User: The target is a STAS/SEC14 domain-containing protein from Flavobacteriaceae.

Target sequence: MPYTLDHRVLPKYLEVHIKGNIVPGKELKEAMERWSEVAQLCKVKERNLILVFMDLEGRHSTSSKFNLVDTASTYGWQPDYKLSIVVKNEEQYQHLSFTETVMNNLGYEMKLFLSKREAKKWLFD

Starting minibinder sequence: VSPPVREIRRLLHAAMPKIADIERRIAEARARGGGAGRRTVERLERELSSFLRALDAQLREHHRRNQ

Computed backbone of the complex, before any changes:
Amino acid sequence: MPYTLDHRVLPKYLEVHIKGNIVPGKELKEAMERWSEVAQLCKVKERNLILVFMDLEGRHSTSSKFNLVDTASTYGWQPDYKLSIVVKNEEQYQHLSFTETVMNNLGYEMKLFLSKREAKKWLFD
Amino acid sequence: VSPPVREIRRLLHAAMPKIADIERRIAEARARGGGAGRRTVERLERELSSFLRALDAQLREHHRRNQ
């Protein structure tokens, strides 16, 4: 796997750490696998608040990001999941900001942060 | 369910062919290389950026109208 996904199940939320590289030509497939794994954890562990630390190197194509969001229900993503994502830097924040806009317009609750403290504050608000 | 979700999906699906085409043409220009290839990539990246800004504005306006 070109990335790792580790998790902790906490009393009120699921904490996920994603680290590694985006593989050209596999970005959509691997993204679907990642978010399917998170959705499965949410279902099995009965958590719908999710804090993700995202540290992936590389570029997502806009086509792949759109397809990922457009097909979210097919890999088990539910409208009642609340997704707080901590990204590594401003560049990653801006790179994913369109995804945040699309997710919210499609009825999914998602927000990006540069700070763990702000990410947790929003998640539990 | 939010009333605008079906319309948002329609707008995004309508935009997809153009996004995919621009991204394909960028990949081809990068593979070609050279000065002409770089200039083509720069032009197409500006075109994609402009298109995405317009789409983003359209999605925000749609969201505002349906709140």

All structures and effects on binding here are computed predictions, not measurements.

The first trial combines I8N, E23T and L59H. The binder's I8 rests on target N105 and L106, its E23 touches target S61 and hydrogen-bonds to T62 and S63, and its L59 meets target F98. Would ordering this variant give me a better binder?

Reply: No, a far worse one is predicted, with no reliable bound pose. Making two hydrophobic residues polar while shortening a hydrogen-bonding one probably strips away too much, but the mutations cannot be judged separately.

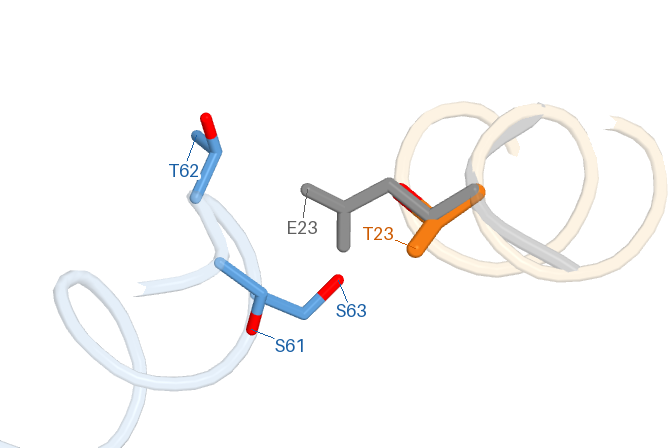
E23T near target S61, T62 and S63, overlaid on the earlier design's pose, with the old side chain gray, the new one orange and target residues blue. Throughout, dashed lines are the polar contacts of just the one model drawn; the text goes by what most predictions agree on, which may be fewer bonds.

User: I19, on the binder's first helix, lies against target T62. Would I19K make the binder better?

Reply: Probably not; predicted binding is much worse. The binder cannot be placed with confidence, so there are no new contacts to interpret. Lysine may bring an unpaired charge into a spot that suits a nonpolar side chain.

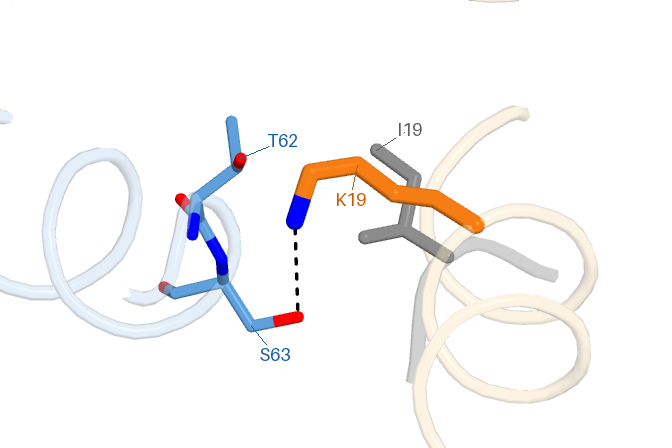
I19K beside target T62 and S63.

User: H63, on the binder's second helix, only grazes target N105. How does H63M look for binding?

Reply: Unremarkable, with predicted binding about the same. Methionine settles against N105, but a nonpolar contact with this polar side chain seems to add little. The starting design remains the current lead.

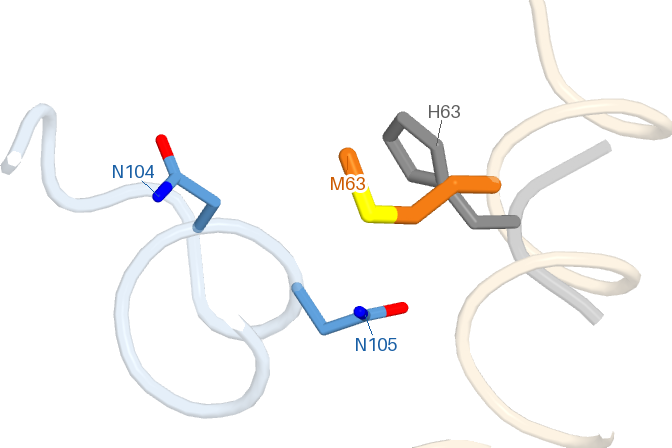
H63M with target N104 and N105.

User: The binder's V5 sits against target L106. Does the V5I variant lose affinity?

Reply: No, affinity is expected to hold. Isoleucine meets the same leucine, and its extra carbon finds no new partner, which may be why little changes. V5 stays.

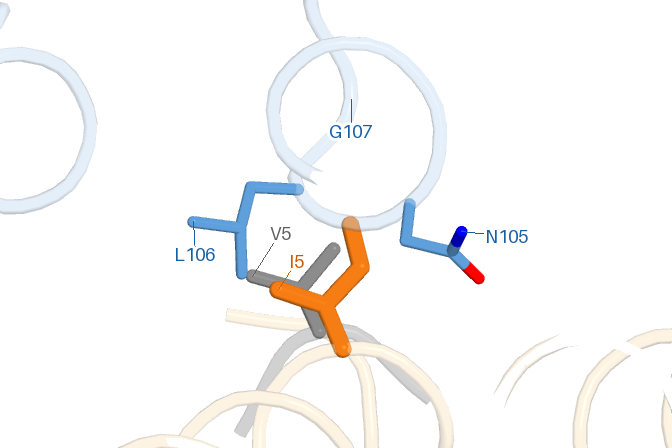
V5I near target N105, L106 and G107.

User: Imagine a binder differing from the current lead only by L52V, at a second-helix position that touches target T62. How would its affinity compare?

Reply: Its predicted affinity is higher. Valine keeps T62 and also contacts target F98. Although smaller, the branched side chain may fit more neatly between the threonine and the aromatic ring. L52V is carried forward in the current lead.

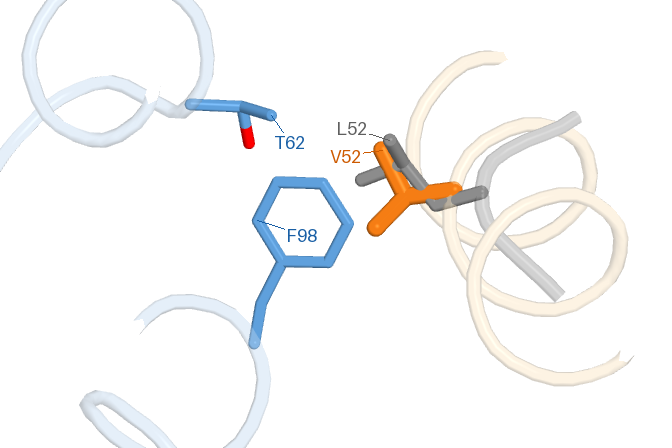
L52V with target T62 and F98.

User: The binder's L12 nestles against target F66 and V102. Rank L12I against the current lead: which binds more strongly?

Reply: The current lead, according to the prediction. Isoleucine keeps F66 but loses V102. Elsewhere, binder I19 and L55 pick up target F66 as H13 leaves it, and binder L59 gains target F98. Branching closer to the backbone probably costs isoleucine the reach that leucine has.

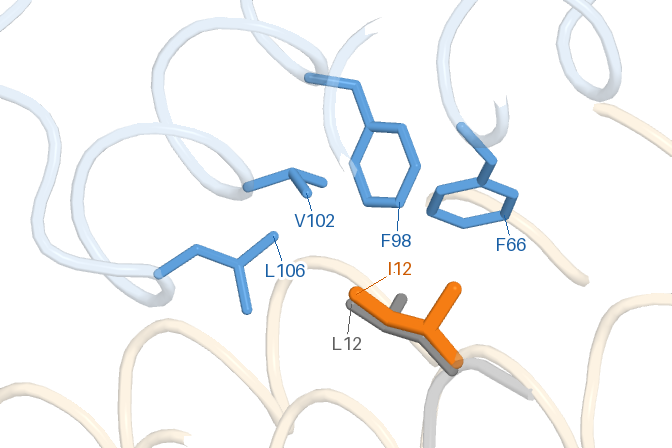
L12I among target F66, F98, V102 and L106.

User: The binder's R9 forms a salt bridge with target D70, hydrogen-bonds to its backbone and leans on target L106. Would ordering R9L give me a better binder than I have now?

Reply: No, an equivalent one is predicted. Leucine gives up D70 but keeps L106, while binder L59 gains target F98. Either the salt bridge is worth little, as is common on wet protein surfaces, or hydrophobic contact makes up for it. R9 stays.

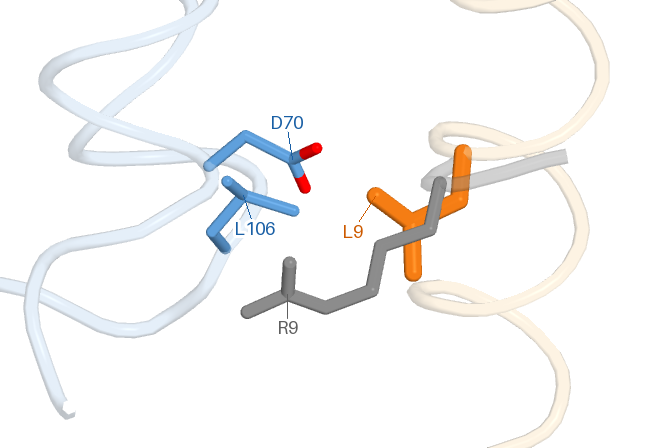
R9L beside target D70 and L106.

User: The binder's E23 hydrogen-bonds to the backbone of target T62 and S63, and to the S63 side chain. Would E23F make the binder better?

Reply: Probably not; modelled binding is far worse, and no trustworthy pose emerges. A carboxylate can accept hydrogen bonds from backbone amides and a serine hydroxyl, which a phenyl ring cannot replace. That suggests E23 is a polar anchor.

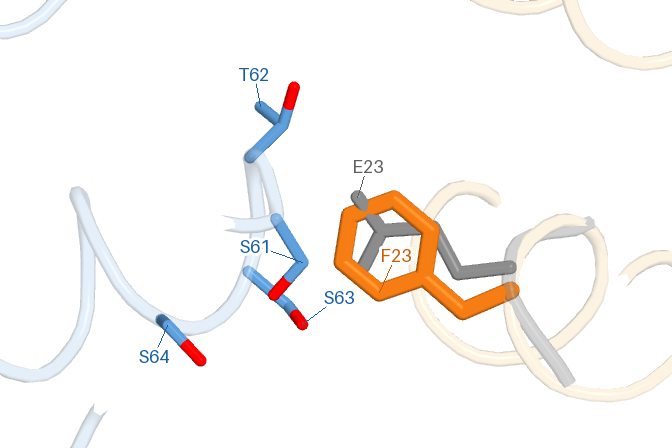
E23F overlaid on the earlier design's pose, near target S61, T62, S63 and S64.

User: Returning to binder L12, which contacts target F66 and V102, how does L12A look for binding?

Reply: Poor; predicted binding deteriorates. Alanine still touches F66 but falls short of V102, and binder R9 loses its hydrogen bond to the backbone of target D70. As with isoleucine, the likely problem is incomplete coverage of this hydrophobic patch.

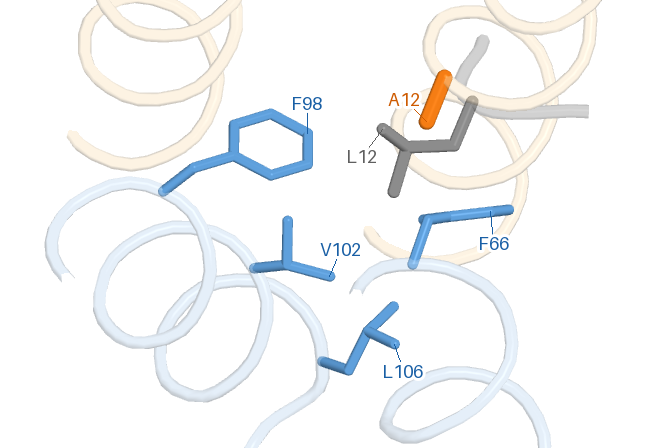
L12A with target F66, F98, V102 and L106.

User: The binder's H13 lies on target F66 and hydrogen-bonds to D70. Does the H13R variant lose affinity?

Reply: No, computed affinity is preserved. Arginine stays against F66 and forms a salt bridge with D70. Both side chains seem able to cover the ring while offering the acid a polar partner, so the added charge brings no evident benefit. H13 is kept.

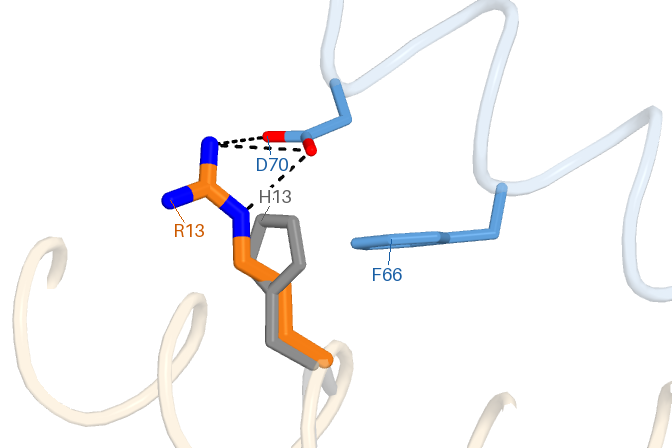
H13R beside target F66 and D70.

User: Imagine the current lead with I8A, L12V and D56E together. Binder I8 touches target N105 and L106, binder L12 touches target F66 and V102, and binder D56 hydrogen-bonds to target T101. How would affinity compare?

Reply: It is predicted to be much higher. E56 hydrogen-bonds to target S97 as well as T101, and binder R60 gains a hydrogen bond to S97. Meanwhile A8 keeps only N105, and V12 only F66. Glutamate's longer reach toward these hydroxyls is a plausible explanation, but no mutation can take the credit alone. All three join L52V in the current lead.

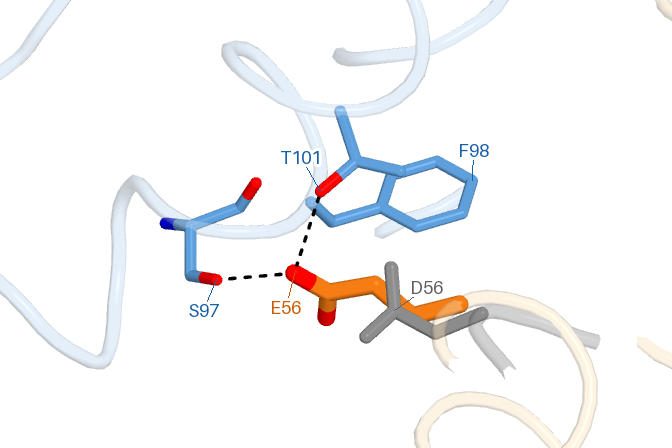
D56E with target S97, F98 and T101.

User: Now binder A8 touches target N105, binder E23 bonds to target T62 and S63, and binder E56 bonds to target S97 and T101. Rank the combination of A8T, E23Y and E56N against the current lead: which binds more strongly?

Reply: The current lead is predicted to be stronger. T8 adds a hydrogen bond to N105 and contact with target L106, and N56 still bonds to S97 and T101. Y23 touches target S61 and keeps the T62 backbone bond but loses S63, while binder R9 and H13 lose hydrogen bonds to target D70. These polar losses may outweigh the gains, though the mutations' effects are entangled.

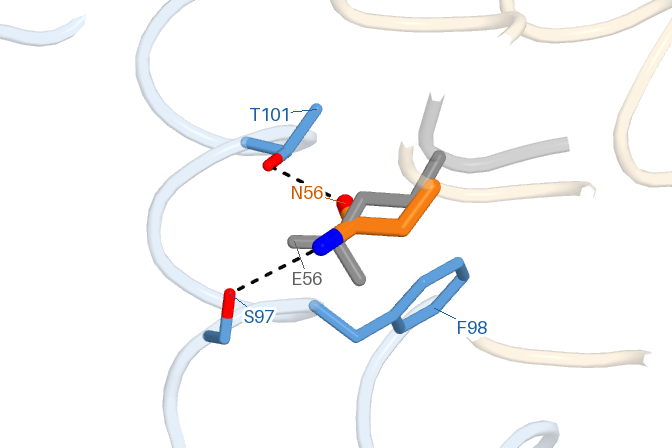
E56N near target S97, F98 and T101.

User: Would ordering E56W, L59T and H62N together give me a better binder? At present binder E56 bonds to target S97 and T101, binder L59 rests on target T101 and N105 with a backbone hydrogen bond to the latter, and binder H62 just brushes N105.

Reply: No, the prediction is a far worse binder. W56 spreads over target F66, F98, T101, V102 and N105 but makes none of glutamate's hydrogen bonds. T59 hardly reaches N105, and N62 has no lasting contact. Binder V52 also loses target T62, and binder L55 loses F98. The bulky ring may disturb the fit as position 59 loses its hold, but the cause is not isolated.

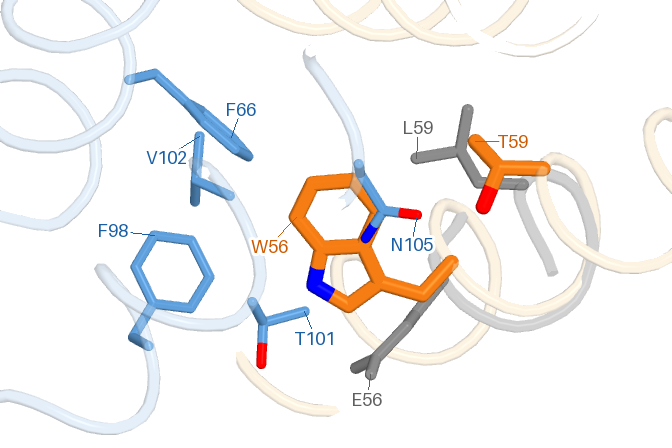
E56W and L59T among target F66, F98, T101, V102 and N105, with the old binder overlaid on the new pose.

User: In the current lead, binder H63 rests against target N104. Would H63N make the binder better?

Reply: Probably not; predicted binding is far worse. Asparagine leaves N104 and only skims target N105, while binder E56 gains contact with target F98. Since methionine is tolerated in the starting design, side-chain size may matter here, although these modest contact changes do not fully explain so large a drop.

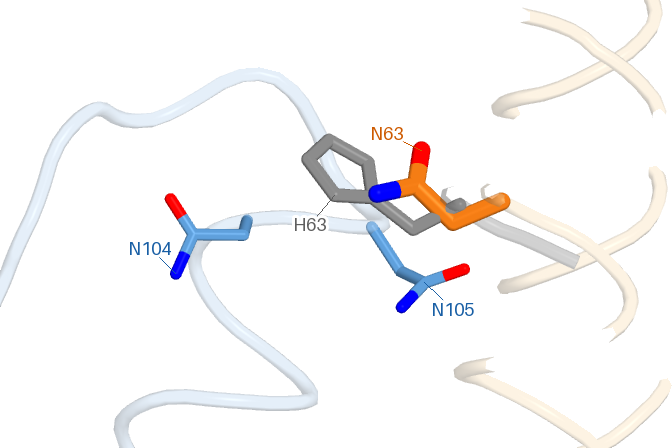
H63N beside target N104 and N105.

User: Binder M16 lies against target S63 and F66, binder E23 bonds to target T62 and S63, and binder H62 lightly contacts target N105. How do M16F, E23I and H62Q together look for binding?

Reply: Very poor; predicted binding falls sharply, leaving no dependable pose. Isoleucine cannot make glutamate's hydrogen bonds, which fits the E23F result. A rigid ring in place of flexible methionine could also contribute, and H62Q cannot be ruled out.

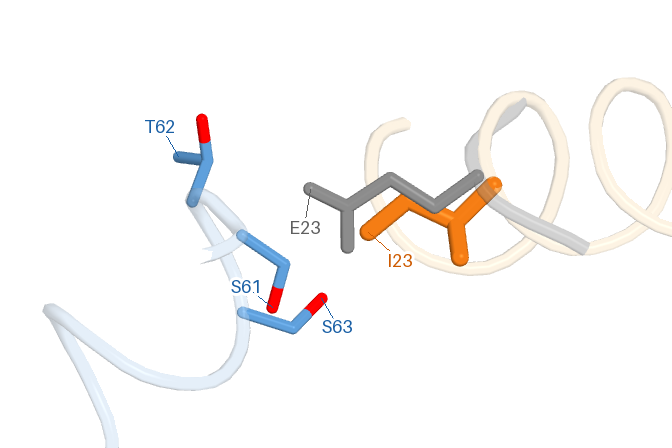
E23I overlaid on the earlier design's pose, with target S61, T62 and S63.

User: The binder's V12 touches only target F66. Does the V12L variant lose affinity?

Reply: No, it is predicted to gain affinity. Restoring leucine extends the contact to target V102 and L106, and binder R60 adds a hydrogen bond to target T101. Leucine apparently spans this patch better than valine, isoleucine or alanine. This also suggests that the earlier combination of I8A, L12V and D56E succeeds despite its valine. V12L goes into the current lead.

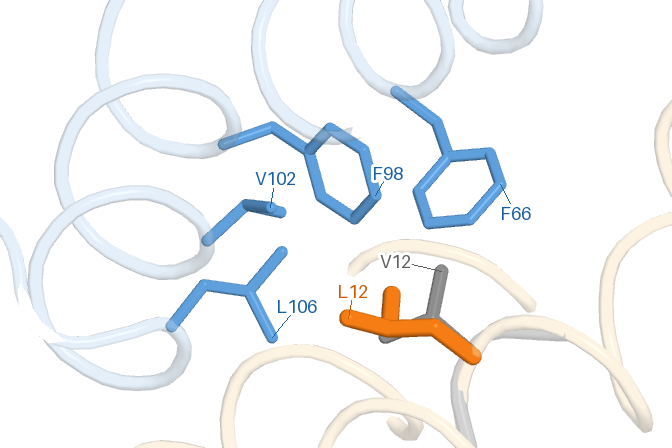
V12L among target F66, F98, V102 and L106.

User: Imagine the current lead with only E56Q, replacing the glutamate that bonds to target S97 and T101. How would its affinity compare?

Reply: Predicted affinity is roughly unchanged. Glutamine bonds to the same side chains and to the S97 backbone, and it touches target F98. Reach and hydrogen bonding therefore seem to matter more than negative charge. E56 stays.

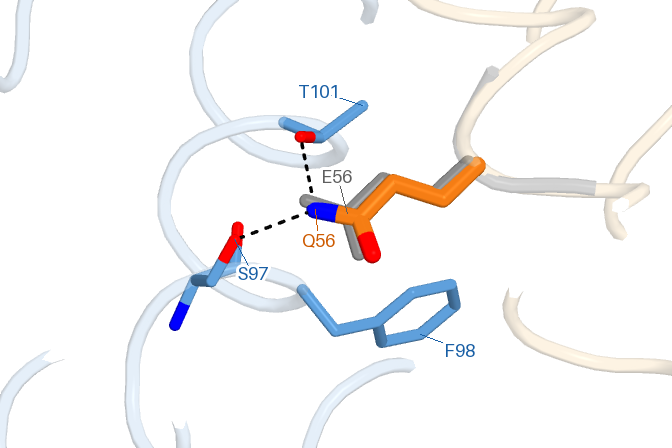
E56Q with target S97, F98 and T101.

User: E45, on the binder's second helix, has no consistent contact with the target. Rank E45I against the current lead: which binds more strongly?

Reply: Neither; they are predicted to be equivalent. Isoleucine makes no stable contact either, probably because the position lies outside the interface. Binder H63 gains a hydrogen bond to the backbone of target N104 without evident benefit, and E45 is retained.

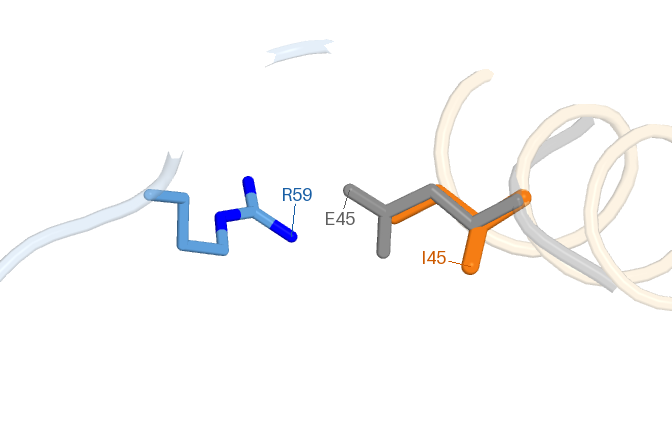
E45I with target R59.

User: Would ordering E56Y, in place of the binder glutamate that bonds to target S97 and T101, give me a better binder than I have now?

Reply: No, a much worse one is expected. Tyrosine lies against target F98 and T101 but loses the hydrogen bonds. Other contacts shift too: binder I19 and L55 gain target F66, while binder H13, M16 and V52 lose target F66, S63 and T62 respectively. The ring probably both removes polar pairing and unsettles the fit, echoing the variant containing E56W.

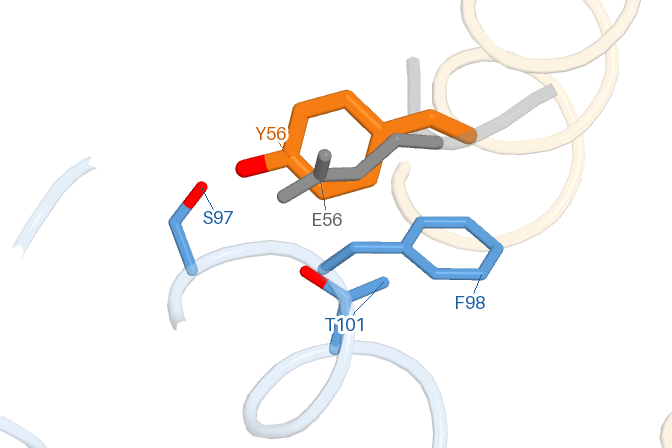
E56Y beside target S97, F98 and T101.

User: Which design comes out best overall?

Reply: The current lead, which differs from the start by I8A, L52V and D56E, with leucine back at position 12. It is predicted to bind far better than the starting design, and its interface is modelled with confidence.

Final sequence: VSPPVREARRLLHAAMPKIADIERRIAEARARGGGAGRRTVERLERELSSFVRALEAQLREHHRRNQ

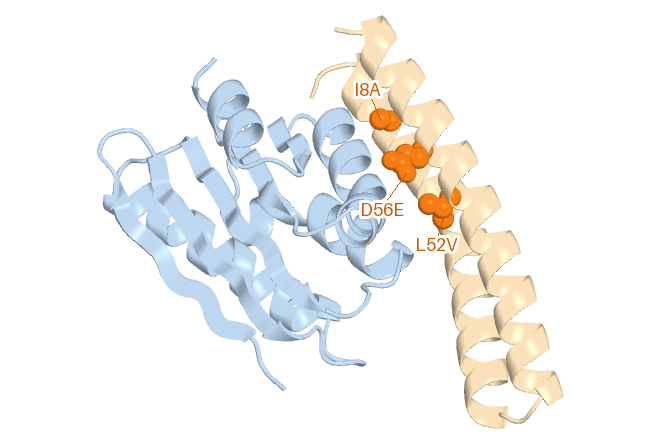
The whole final complex, with the target pale blue, the binder pale orange and the side chains changed by I8A, L52V and D56E as orange spheres.

User: What does this target want from a binder?

Reply: The predictions favor two helices covering the target's hydrophobic F66, F98, V102 and L106, with hydrogen-bonding anchors alongside. On the binder's first helix, that means leucine at 12 to span the patch, a nonpolar residue such as isoleucine at 19, and glutamate at 23 to bond with target T62 and S63. Binder M16 also covers F66, though it is never varied alone.

On the second helix, they favor compact valine at 52 against target T62 and F98, and glutamate or glutamine at 56 to reach target S97 and T101. Binder R60 joins those bonds and pairs with target E100, while binder L59 rests on target T101 and N105. Position 63 seems to need enough bulk to meet target N104 or N105.

Binder positions 5, 9, 13 and 45 tolerate the substitutions tried, and alanine suffices at 8. The predictions argue against lysine at 19, losing the carboxylate at 23, short or beta-branched residues at 12, aromatic rings at 56 and asparagine at 63.